# Editing a minibinder against a YkgJ family protein

The target was a YkgJ family cysteine cluster protein from Desulfovibrionales. Its binding site combined several helices with short stretches of strand and exposed loops.

Target sequence: MSKAFECQMCGHCCQGEGGIIMTAKDRNRLADHLGISEQELIEKHSETVNGKIRLQSREDGFCVFFNEGCGVHPGRPDICRAWPFFRGNLIDEMSWEMIQEYCPGVNKEAGHAKFVEEGKEYIRAEGLRQHDPDVAPNALITDED

Starting minibinder, 63 residues: QSLKEELRQYAKSLPILFGIQVDEDDLEAAYRQAQRILEDGSYSPMVRSGARHIVRLWEKINQ

Computed backbone of the complex, before any changes:
Amino acid sequence: MSKAFECQMCGHCCQGEGGIIMTAKDRNRLADHLGISEQELIEKHSETVNGKIRLQSREDGFCVFFNEGCGVHPGRPDICRAWPFFRGNLIDEMSWEMIQEYCPGVNKEAGHAKFVEEGKEYIRAEGLRQHDPDVAPNALITDED
Amino acid sequence: QSLKEELRQYAKSLPILFGIQVDEDDLEAAYRQAQRILEDGSYSPMVRSGARHIVRLWEKINQ
């Protein structure tokens, strides 16, 4: 049975403006994966933007950790782990169709219904589900229907 | 939750997740900025995905 998504390590999602804002949890997890302190992660691989810590991008536009794919894949920040299963892509079929242009890992032939079914289960099983729009970005809130 | 509230809440995701400022208090302004993000080829796919959905919500509200 075909899976709705499987990362192809192409790096497209790591390229372009809009770096990844890391939470404290994200920094702890990524620093632990890298074998460095959170202070070193902040000082050497991050920037501060309006009081938030964002991963640096290289001059070529890729995430600082891109190396023939995501070089820190097991320690990725939660937003990177949740991609492509953002709320908009789950609730709107046309949004799902459009991300296929950016992400070769999205299996068009599985269809949107399969994408939603597997995406909601993945977000739940991985502990990525958010429930309260007052404390979490809406893009990470999935309905339990 | 109404489509307008959904759009307002979804627009807030861009500054929180990516540091991309969007005017969540003026829904038409948010829509126009999302359009500019999509027209500009320099934004990441994750940011463009968010902008695309903002446009989709605006279109549903105004159809």
């Amino acid at each position: 049975m075909s899976k709705a998504f499987e990362c192809q390590m192409c790096g497209h999602c790591c390229q372009g403006e809009g770096g990844i804002i890391m939470t404290a949890k994200d920094r702890n997890r990524l620093a632990d994966h890298l074998g460095i302190s959170e202070q070193e992660l902040i000082e050497k691989h991050s920037e501060t933007v309006n009081g938030k810590i964002r991963l640096q991008s290289r001059e070529d536009g890729f995430c600082v950790f891109f190396n023939e794919g995501c070089g820190v894949h097991p320690g990725r920040p939660d937003i990177c782990r949740a991609w492509p299963f953002f709320r908009g892509n789950l609730i709107d079929e046309m949004s799902w169709e459009m991300i296929q242009e950016y992400c070769p890992g999205v299996n068009k032939e599985a269809g949107h219904a399969k994408f939603v079914e597997e995406g909601k289960e993945y977000i739940r099983a991985e502990g990525l589900r958010q429930h309260d729009p007052d404390v979490a970005p809406n893009a990470l809130i999935t309905d339990e229907d | 939750q109404s489509l307008k509230e959904e759009l307002r809440q979804y627009a807030k995701s861009l500054p929180i997740l990516f540091g991309i400022q969007v005017d969540e208090d003026d829904l038409e302004a948010a829509y126009r900025q999302a359009q500019r993000i999509l027209e500009d080829g320099s934004y990441s796919p994750m940011v463009r995905s968010g902008a695309r959905h903002i446009v989709r919500l605006w279109e549903k509200i105004n159809q």

The binder's first helix lay against the target's Pro137, Asn138 and Ala139 and reached toward Ile20 and Ile79. A binder loop followed the target backbone around Glu17, while the third helix crossed a target surface that included Trp83, Asp92, Met98 and Tyr102.

All structures and binding effects described here were inferred by computation, and none was measured. Each mutant was made from the working design, meaning the best design up to that point.

## 1. Tyrosine 43 to glutamine

Changing tyrosine 43 to glutamine was predicted to be neutral. In the binder's loop, tyrosine had rested against the target's Glu17. Glutamine kept that contact and added a hydrogen bond, while binder Val47 lost touch with target Gly18. The extra bond brought no net gain, and the edit was dropped.

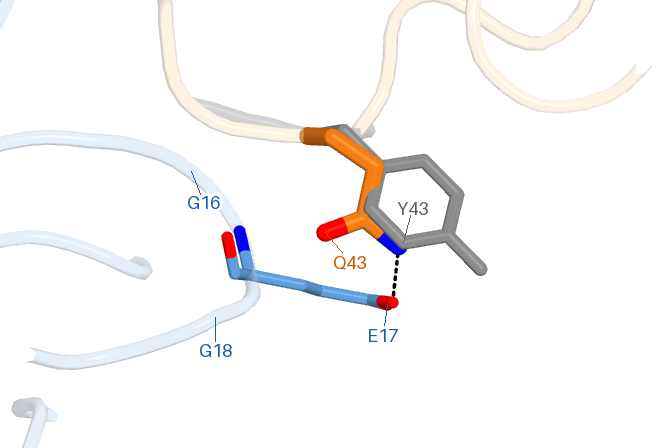
Tyrosine 43 to glutamine, with the old side chain in gray, the new one in orange, and target Gly16, Glu17 and Gly18 in blue. Dashes in these pictures mark polar contacts in a single prediction; the text follows the consensus of the predictions, so the two can differ.

## 2. Glutamate 6 to glycine, arginine 48 to lysine

Computed binding held steady with glutamate 6 to glycine and arginine 48 to lysine. Glycine gave up the first helix's salt bridge to target Arg87, while lysine, in the third helix, preserved the packing on target Tyr102. Binder Lys60 also lost its salt bridge to target Asp92, suggesting that neither charge pair was essential. The working design stayed as it was.

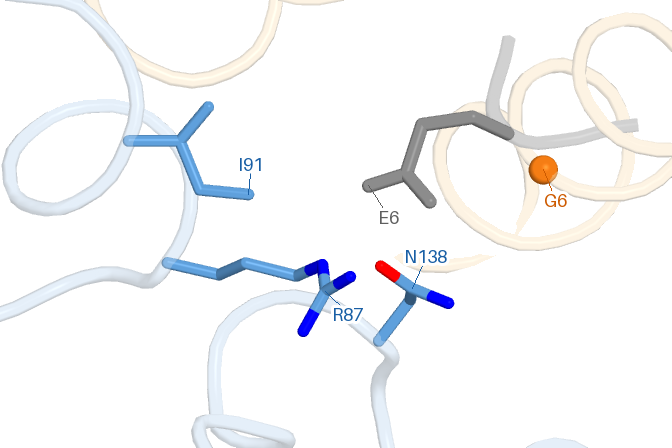
Glutamate 6 to glycine, beside target Arg87, Ile91 and Asn138.

## 3. Methionine 46 to asparagine, arginine 52 to tyrosine

Pairing methionine 46 to asparagine with arginine 52 to tyrosine left predicted binding about the same, and neither third-helix edit was kept. The shorter asparagine still reached target Trp83 and Phe86 but lost Cys13 and Cys80. Tyrosine traded arginine's hydrogen bond to target Tyr102 for broader packing across Met94, Ser95 and Met98. A loss at one position may have masked a gain at the other.

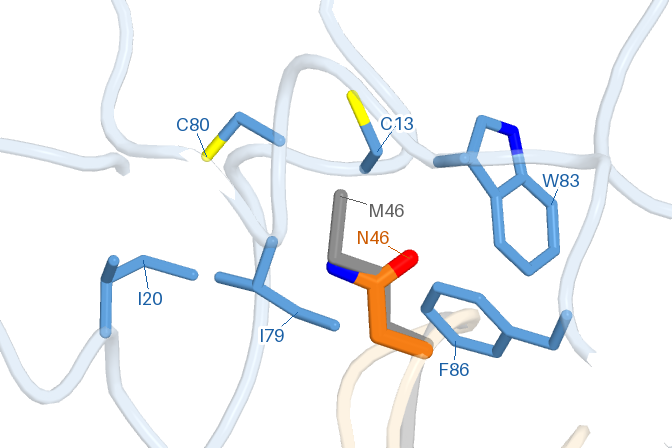
Methionine 46 to asparagine, among target Cys13, Cys80, Trp83 and Phe86.

## 4. Proline 45 to valine

Proline 45 to valine tied with the working design in silico and was set aside. At the start of the third helix, both residues touched target His12 and Tyr102, with valine exchanging Cys13 for Trp83. One small nonpolar side chain apparently served as well as another.

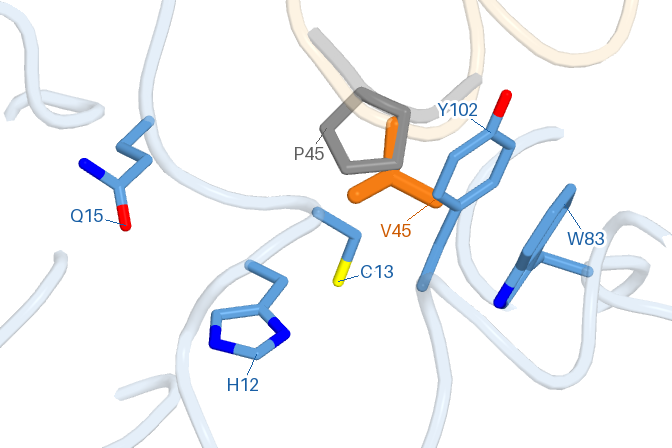
Proline 45 to valine, near target His12, Cys13, Trp83 and Tyr102.

## 5. Tyrosine 10 to glutamine, histidine 53 to lysine

With tyrosine 10 to glutamine and histidine 53 to lysine, computed binding went down sharply, and the mutant was discarded. Binder Tyr10 had spanned target Arg87, Gly88, Asn138 and Ala139, hydrogen bonding to the Gly88 backbone. Binder His53 had covered target Gly88, Ile91 and Asp92 and bonded to Ser95.

The mutant could not be placed reliably on the target, so its contacts were unknown. Replacing two flat rings with flexible polar chains plausibly removed important packing, though neither edit could be blamed alone.

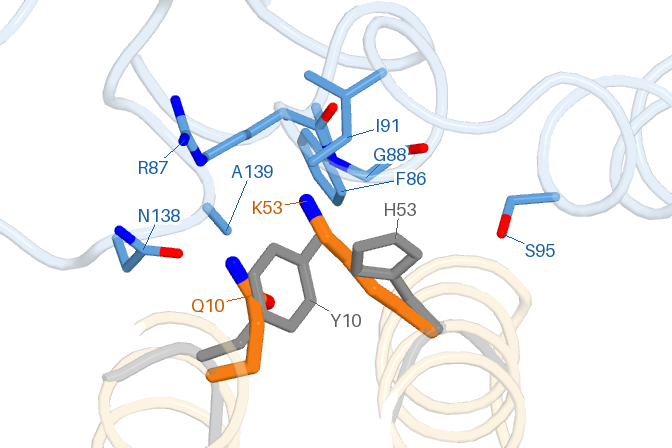
Tyrosine 10 to glutamine and histidine 53 to lysine, overlaid on the earlier design's pose near target Arg87, Gly88, Ile91 and Asn138.

## 6. Glutamine 9 to aspartate, lysine 12 to arginine

Predicted binding was stronger with glutamine 9 to aspartate and lysine 12 to arginine, and both first-helix edits entered the working design. Aspartate lay against target Asn138, as glutamine had. Lysine had made no lasting contact, whereas arginine hydrogen bonded to the backbone of target Pro133 and Asp134. Arginine's broad head suits backbone carbonyls, which offered a likely explanation, although the edits were tested together.

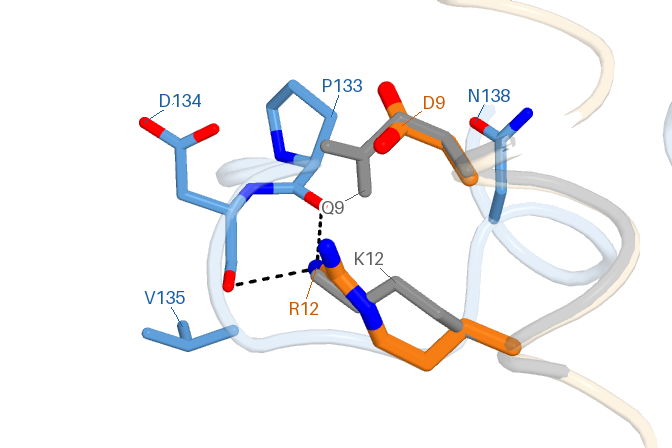
Glutamine 9 to aspartate and lysine 12 to arginine, with target Pro133, Asp134 and Asn138.

## 7. Serine 13 to aspartate

Serine 13 to aspartate made little difference to computed binding and was not adopted. Aspartate retained serine's hydrogen bonds from the first helix to the backbone of target Asn138 and Ala139, and added packing on Pro137 and Asn138. Elsewhere, hydrogen bonds were gained and packing was lost, perhaps in balance.

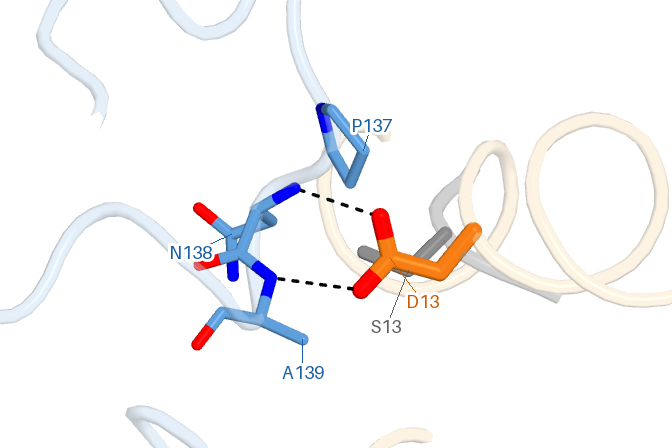
Serine 13 to aspartate, against target Pro137, Asn138 and Ala139.

## 8. Leucine 17 to glutamate

Leucine 17 to glutamate was predicted to be strongly deleterious and was rejected. Near the end of the first helix, leucine had packed against target Ile79 and Pro137 and paired its backbone with that of Ile21. Glutamate lost the Ile79 and Ile21 contacts and found polar partners, including a salt bridge to target Lys52. These apparently could not replace a hydrophobic contact and its accompanying backbone bond.

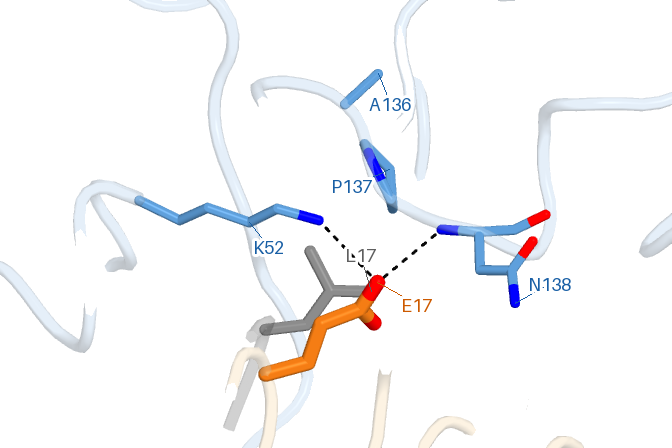
Leucine 17 to glutamate, with the old binder overlaid on the new pose near target Lys52, Pro137 and Asn138.

## 9. Phenylalanine 18 to tyrosine

The phenylalanine 18 to tyrosine mutant underperformed by a wide margin in silico and went no further. Phenylalanine had nestled among target Gly18, Ile20 and Ile79, with its backbone bonded to Arg54. Tyrosine held no stable contact, and binder Tyr10 and Ser13 lost contacts too. This nonpolar pocket probably had neither room nor a partner for the added hydroxyl.

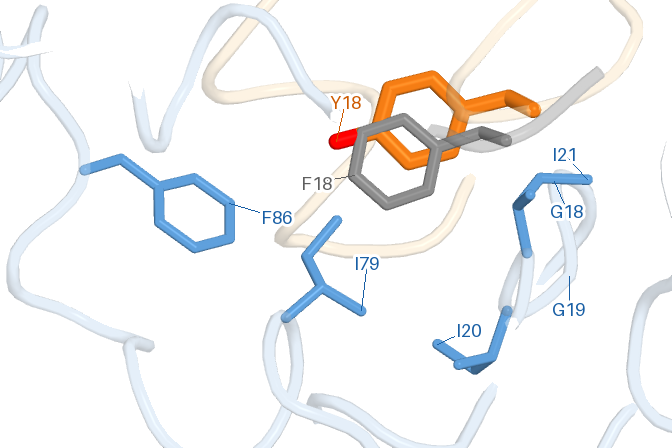
Phenylalanine 18 to tyrosine, with target Gly18, Ile20, Ile79 and Phe86.

## 10. Histidine 53 to tyrosine

Computed binding went up with histidine 53 to tyrosine, which was carried forward. Tyrosine covered the same target residues, Gly88, Ile91 and Asp92, but lacked the hydrogen bond to Ser95. Along the same helix, binder Pro45 gained packing on target Trp83, and binder Arg52 on target Ser95. The larger ring may have seated the whole helix more snugly.

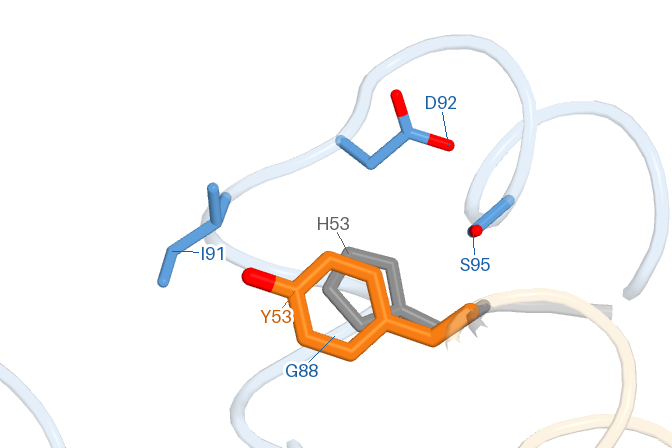
Histidine 53 to tyrosine, beside target Gly88, Ile91, Asp92 and Ser95.

## 11. Arginine 52 to phenylalanine

Arginine 52 to phenylalanine was superior by the score and joined the working design. Arginine had touched target Ser95 and Met98, and phenylalanine extended that patch to Met94. Binder Phe18 also regained contact with target Ile79. Methionines pack well against aromatic rings, so this surface probably suited a ring better than a charge. Tyrosine had reached the same patch in mutant 3, where its hydroxyl, the accompanying edit or the earlier background may have hidden any benefit.

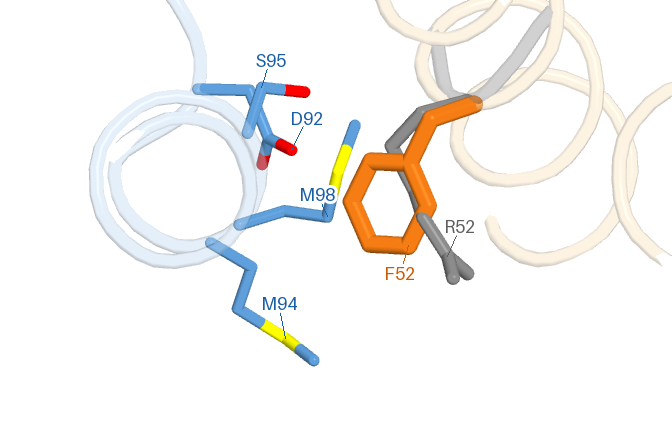
Arginine 52 to phenylalanine, facing target Met94, Ser95 and Met98.

## 12. Serine 13 to aspartate, tyrosine 43 to serine

Together, serine 13 to aspartate and tyrosine 43 to serine gave weaker predicted binding, so both were dropped. Aspartate formed a salt bridge with target Lys52 and bonded to Asn138, but lost the backbone bond to Ala139. In the loop, the small serine only grazed target Glu17, where tyrosine had packed. Binder Phe18 also slipped off target Gly18. Either edit could have contributed.

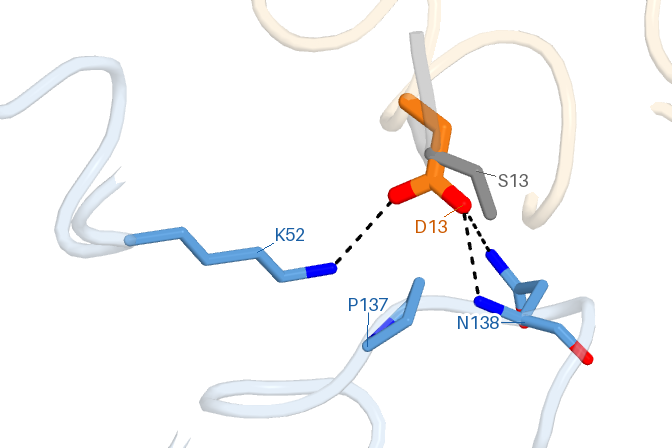
Serine 13 to aspartate, with the old binder overlaid on the new pose near target Lys52, Pro137 and Asn138.

## 13. Serine 13 to aspartate on its own

Made alone in the updated working design, serine 13 to aspartate was inferior by the score and was not kept. Aspartate bonded to target Asn138 but again lost serine's bond to Ala139, and binder Phe18 parted from target Ile79. The same edit had been neutral in mutant 7, where the Ala139 bond survived. The intervening edits at binder positions 52 and 53 may have left less freedom to accommodate it.

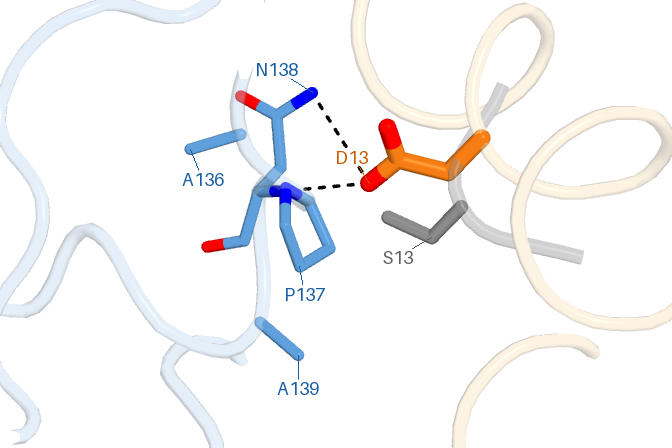
Serine 13 to aspartate, alongside target Ala136, Pro137, Asn138 and Ala139.

## 14. Isoleucine 20 to valine

Isoleucine 20 to valine was predicted to be neutral, leaving the working design unchanged. This binder loop residue had leaned on target Gly18, which the shorter valine scarcely reached. That contact seemed to contribute little.

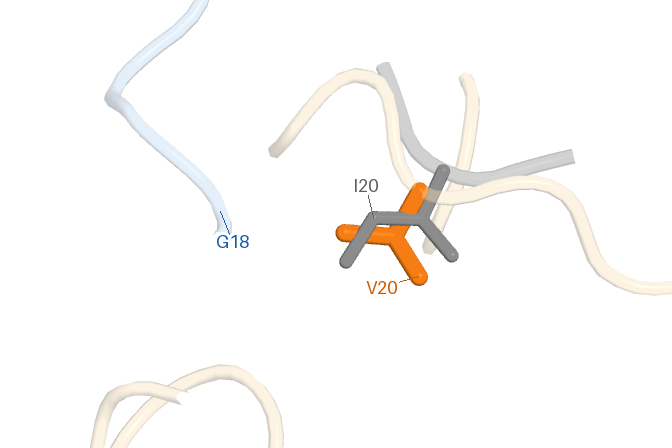
Isoleucine 20 to valine, next to target Gly18.

## 15. Arginine 12 to tyrosine, tyrosine 43 to asparagine

Computed binding went down with arginine 12 to tyrosine and tyrosine 43 to asparagine, and the pair was discarded. Arginine's hydrogen bond to the backbone of target Pro133 gave way to a glancing contact, as did the loop tyrosine's packing on target Glu17. The result fitted a useful role for binder Arg12, but the two losses could not be separated.

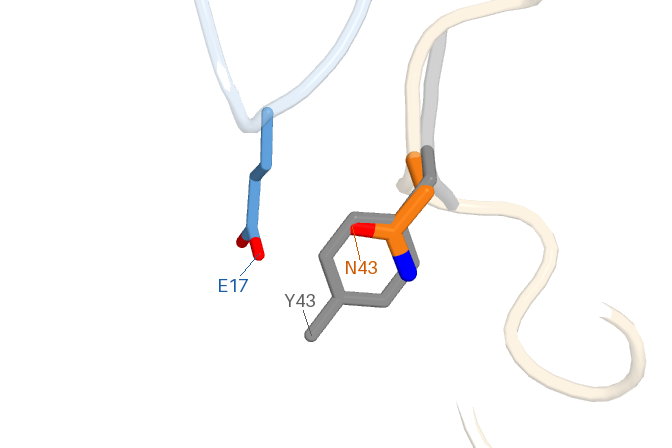
Tyrosine 43 to asparagine, beside target Glu17.

## 16. Serine 49 to leucine

Serine 49 to leucine underperformed in silico and was left behind. From the third helix, serine had touched target Trp83 and hydrogen bonded to Asn89. Leucine lost that bond while reaching further, to target Ser95, Met98, Ile99 and Tyr102. The wider contact may have come at the price of crowding, or of leaving Asn89 without a polar partner.

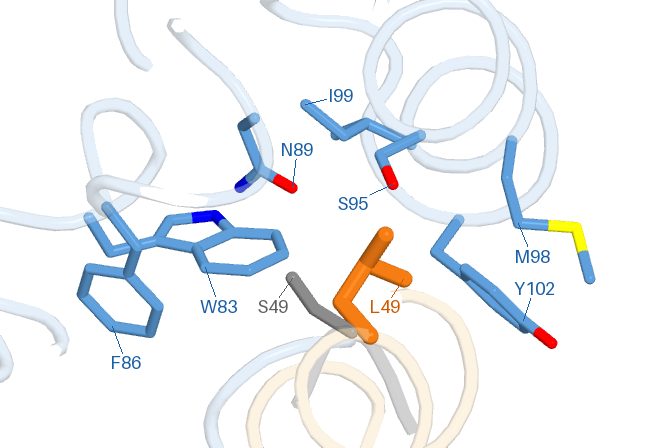
Serine 49 to leucine, among target Trp83, Asn89, Met98, Ile99 and Tyr102.

## 17. Serine 44 to arginine

Predicted binding was essentially unchanged by serine 44 to arginine, so serine stayed. Both loop residues touched target Gly16 and paired backbones with Glu17. Arginine added contacts that included hydrogen bonds to the backbone of target Cys13 and Gly18. The contacts alone did not explain why these brought no gain.

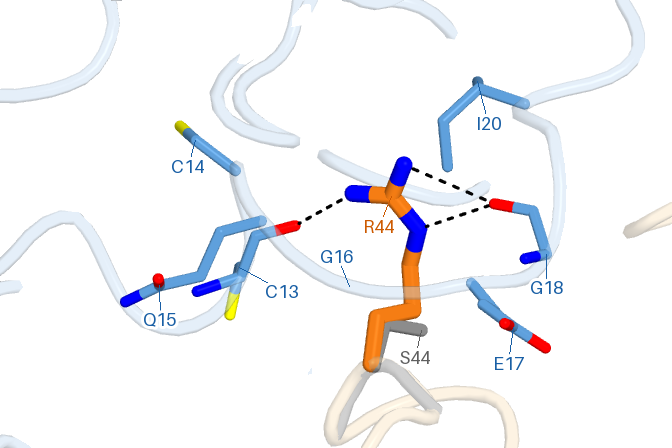
Serine 44 to arginine, with target Cys13, Gln15, Gly16, Glu17 and Gly18.

## 18. Proline 45 to arginine

Proline 45 to arginine came out level by the score and was not retained. Arginine kept packing on target His12 and Tyr102 and bonded to the Tyr102 backbone, but lost proline's contacts with Cys13 and Trp83. Like the earlier valine, it suggested a tolerant position.

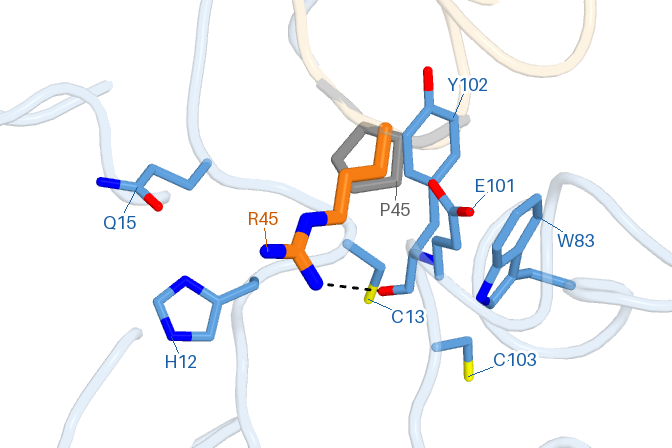
Proline 45 to arginine, near target His12, Cys13, Trp83 and Tyr102.

## What this target wants from a binder

The best design overall was mutant 11, whose predicted binding was far stronger than that of the starting design. It carried glutamine 9 to aspartate, lysine 12 to arginine, arginine 52 to phenylalanine and histidine 53 to tyrosine, and its interface was modelled with confidence.

Final sequence: QSLKEELRDYARSLPILFGIQVDEDDLEAAYRQAQRILEDGSYSPMVRSGAFYIVRLWEKINQ

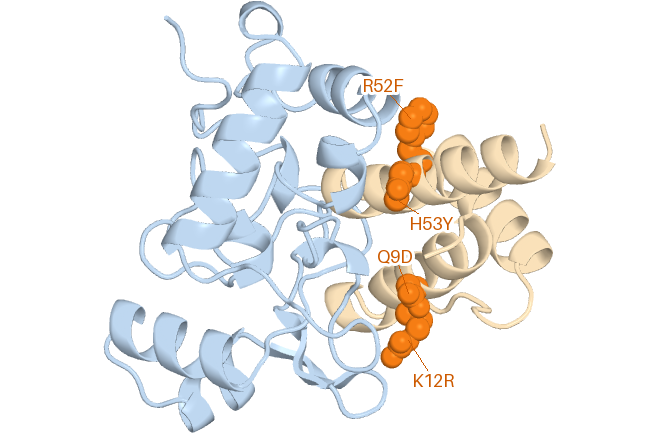
The final complex, with the target in pale blue, the binder in pale orange and the side chains that differ from the start as orange spheres.

In the binder's first helix, the predictions favored nonpolar Leu17 and Phe18 against the target surface around Ile79. They also favored a small hydrogen-bonding Ser13 for the target backbone at Asn138 and Ala139. Binder Tyr10 and Arg12 appeared valuable as a packing ring and a hydrogen bond donor, though that evidence came from paired edits.

In the third helix, the predictions favored aromatic Phe52 on the target's Met94 and Met98, aromatic Tyr53 over target Gly88, and small, polar Ser49 beside target Asn89. Binder positions 6, 20, 44, 45 and 48 tolerated the replacements tried. Position 43 accepted glutamine, while shorter residues there appeared only in pairs with weaker predicted binding.

The changes to avoid, by these predictions, were a negative charge at binder position 17, a ring hydroxyl at 18, nonpolar bulk at 49 and, once Phe52 and Tyr53 were present, aspartate at 13. Extra salt bridges and hydrogen bonds did not reliably raise computed binding, especially when they displaced existing packing or backbone bonds.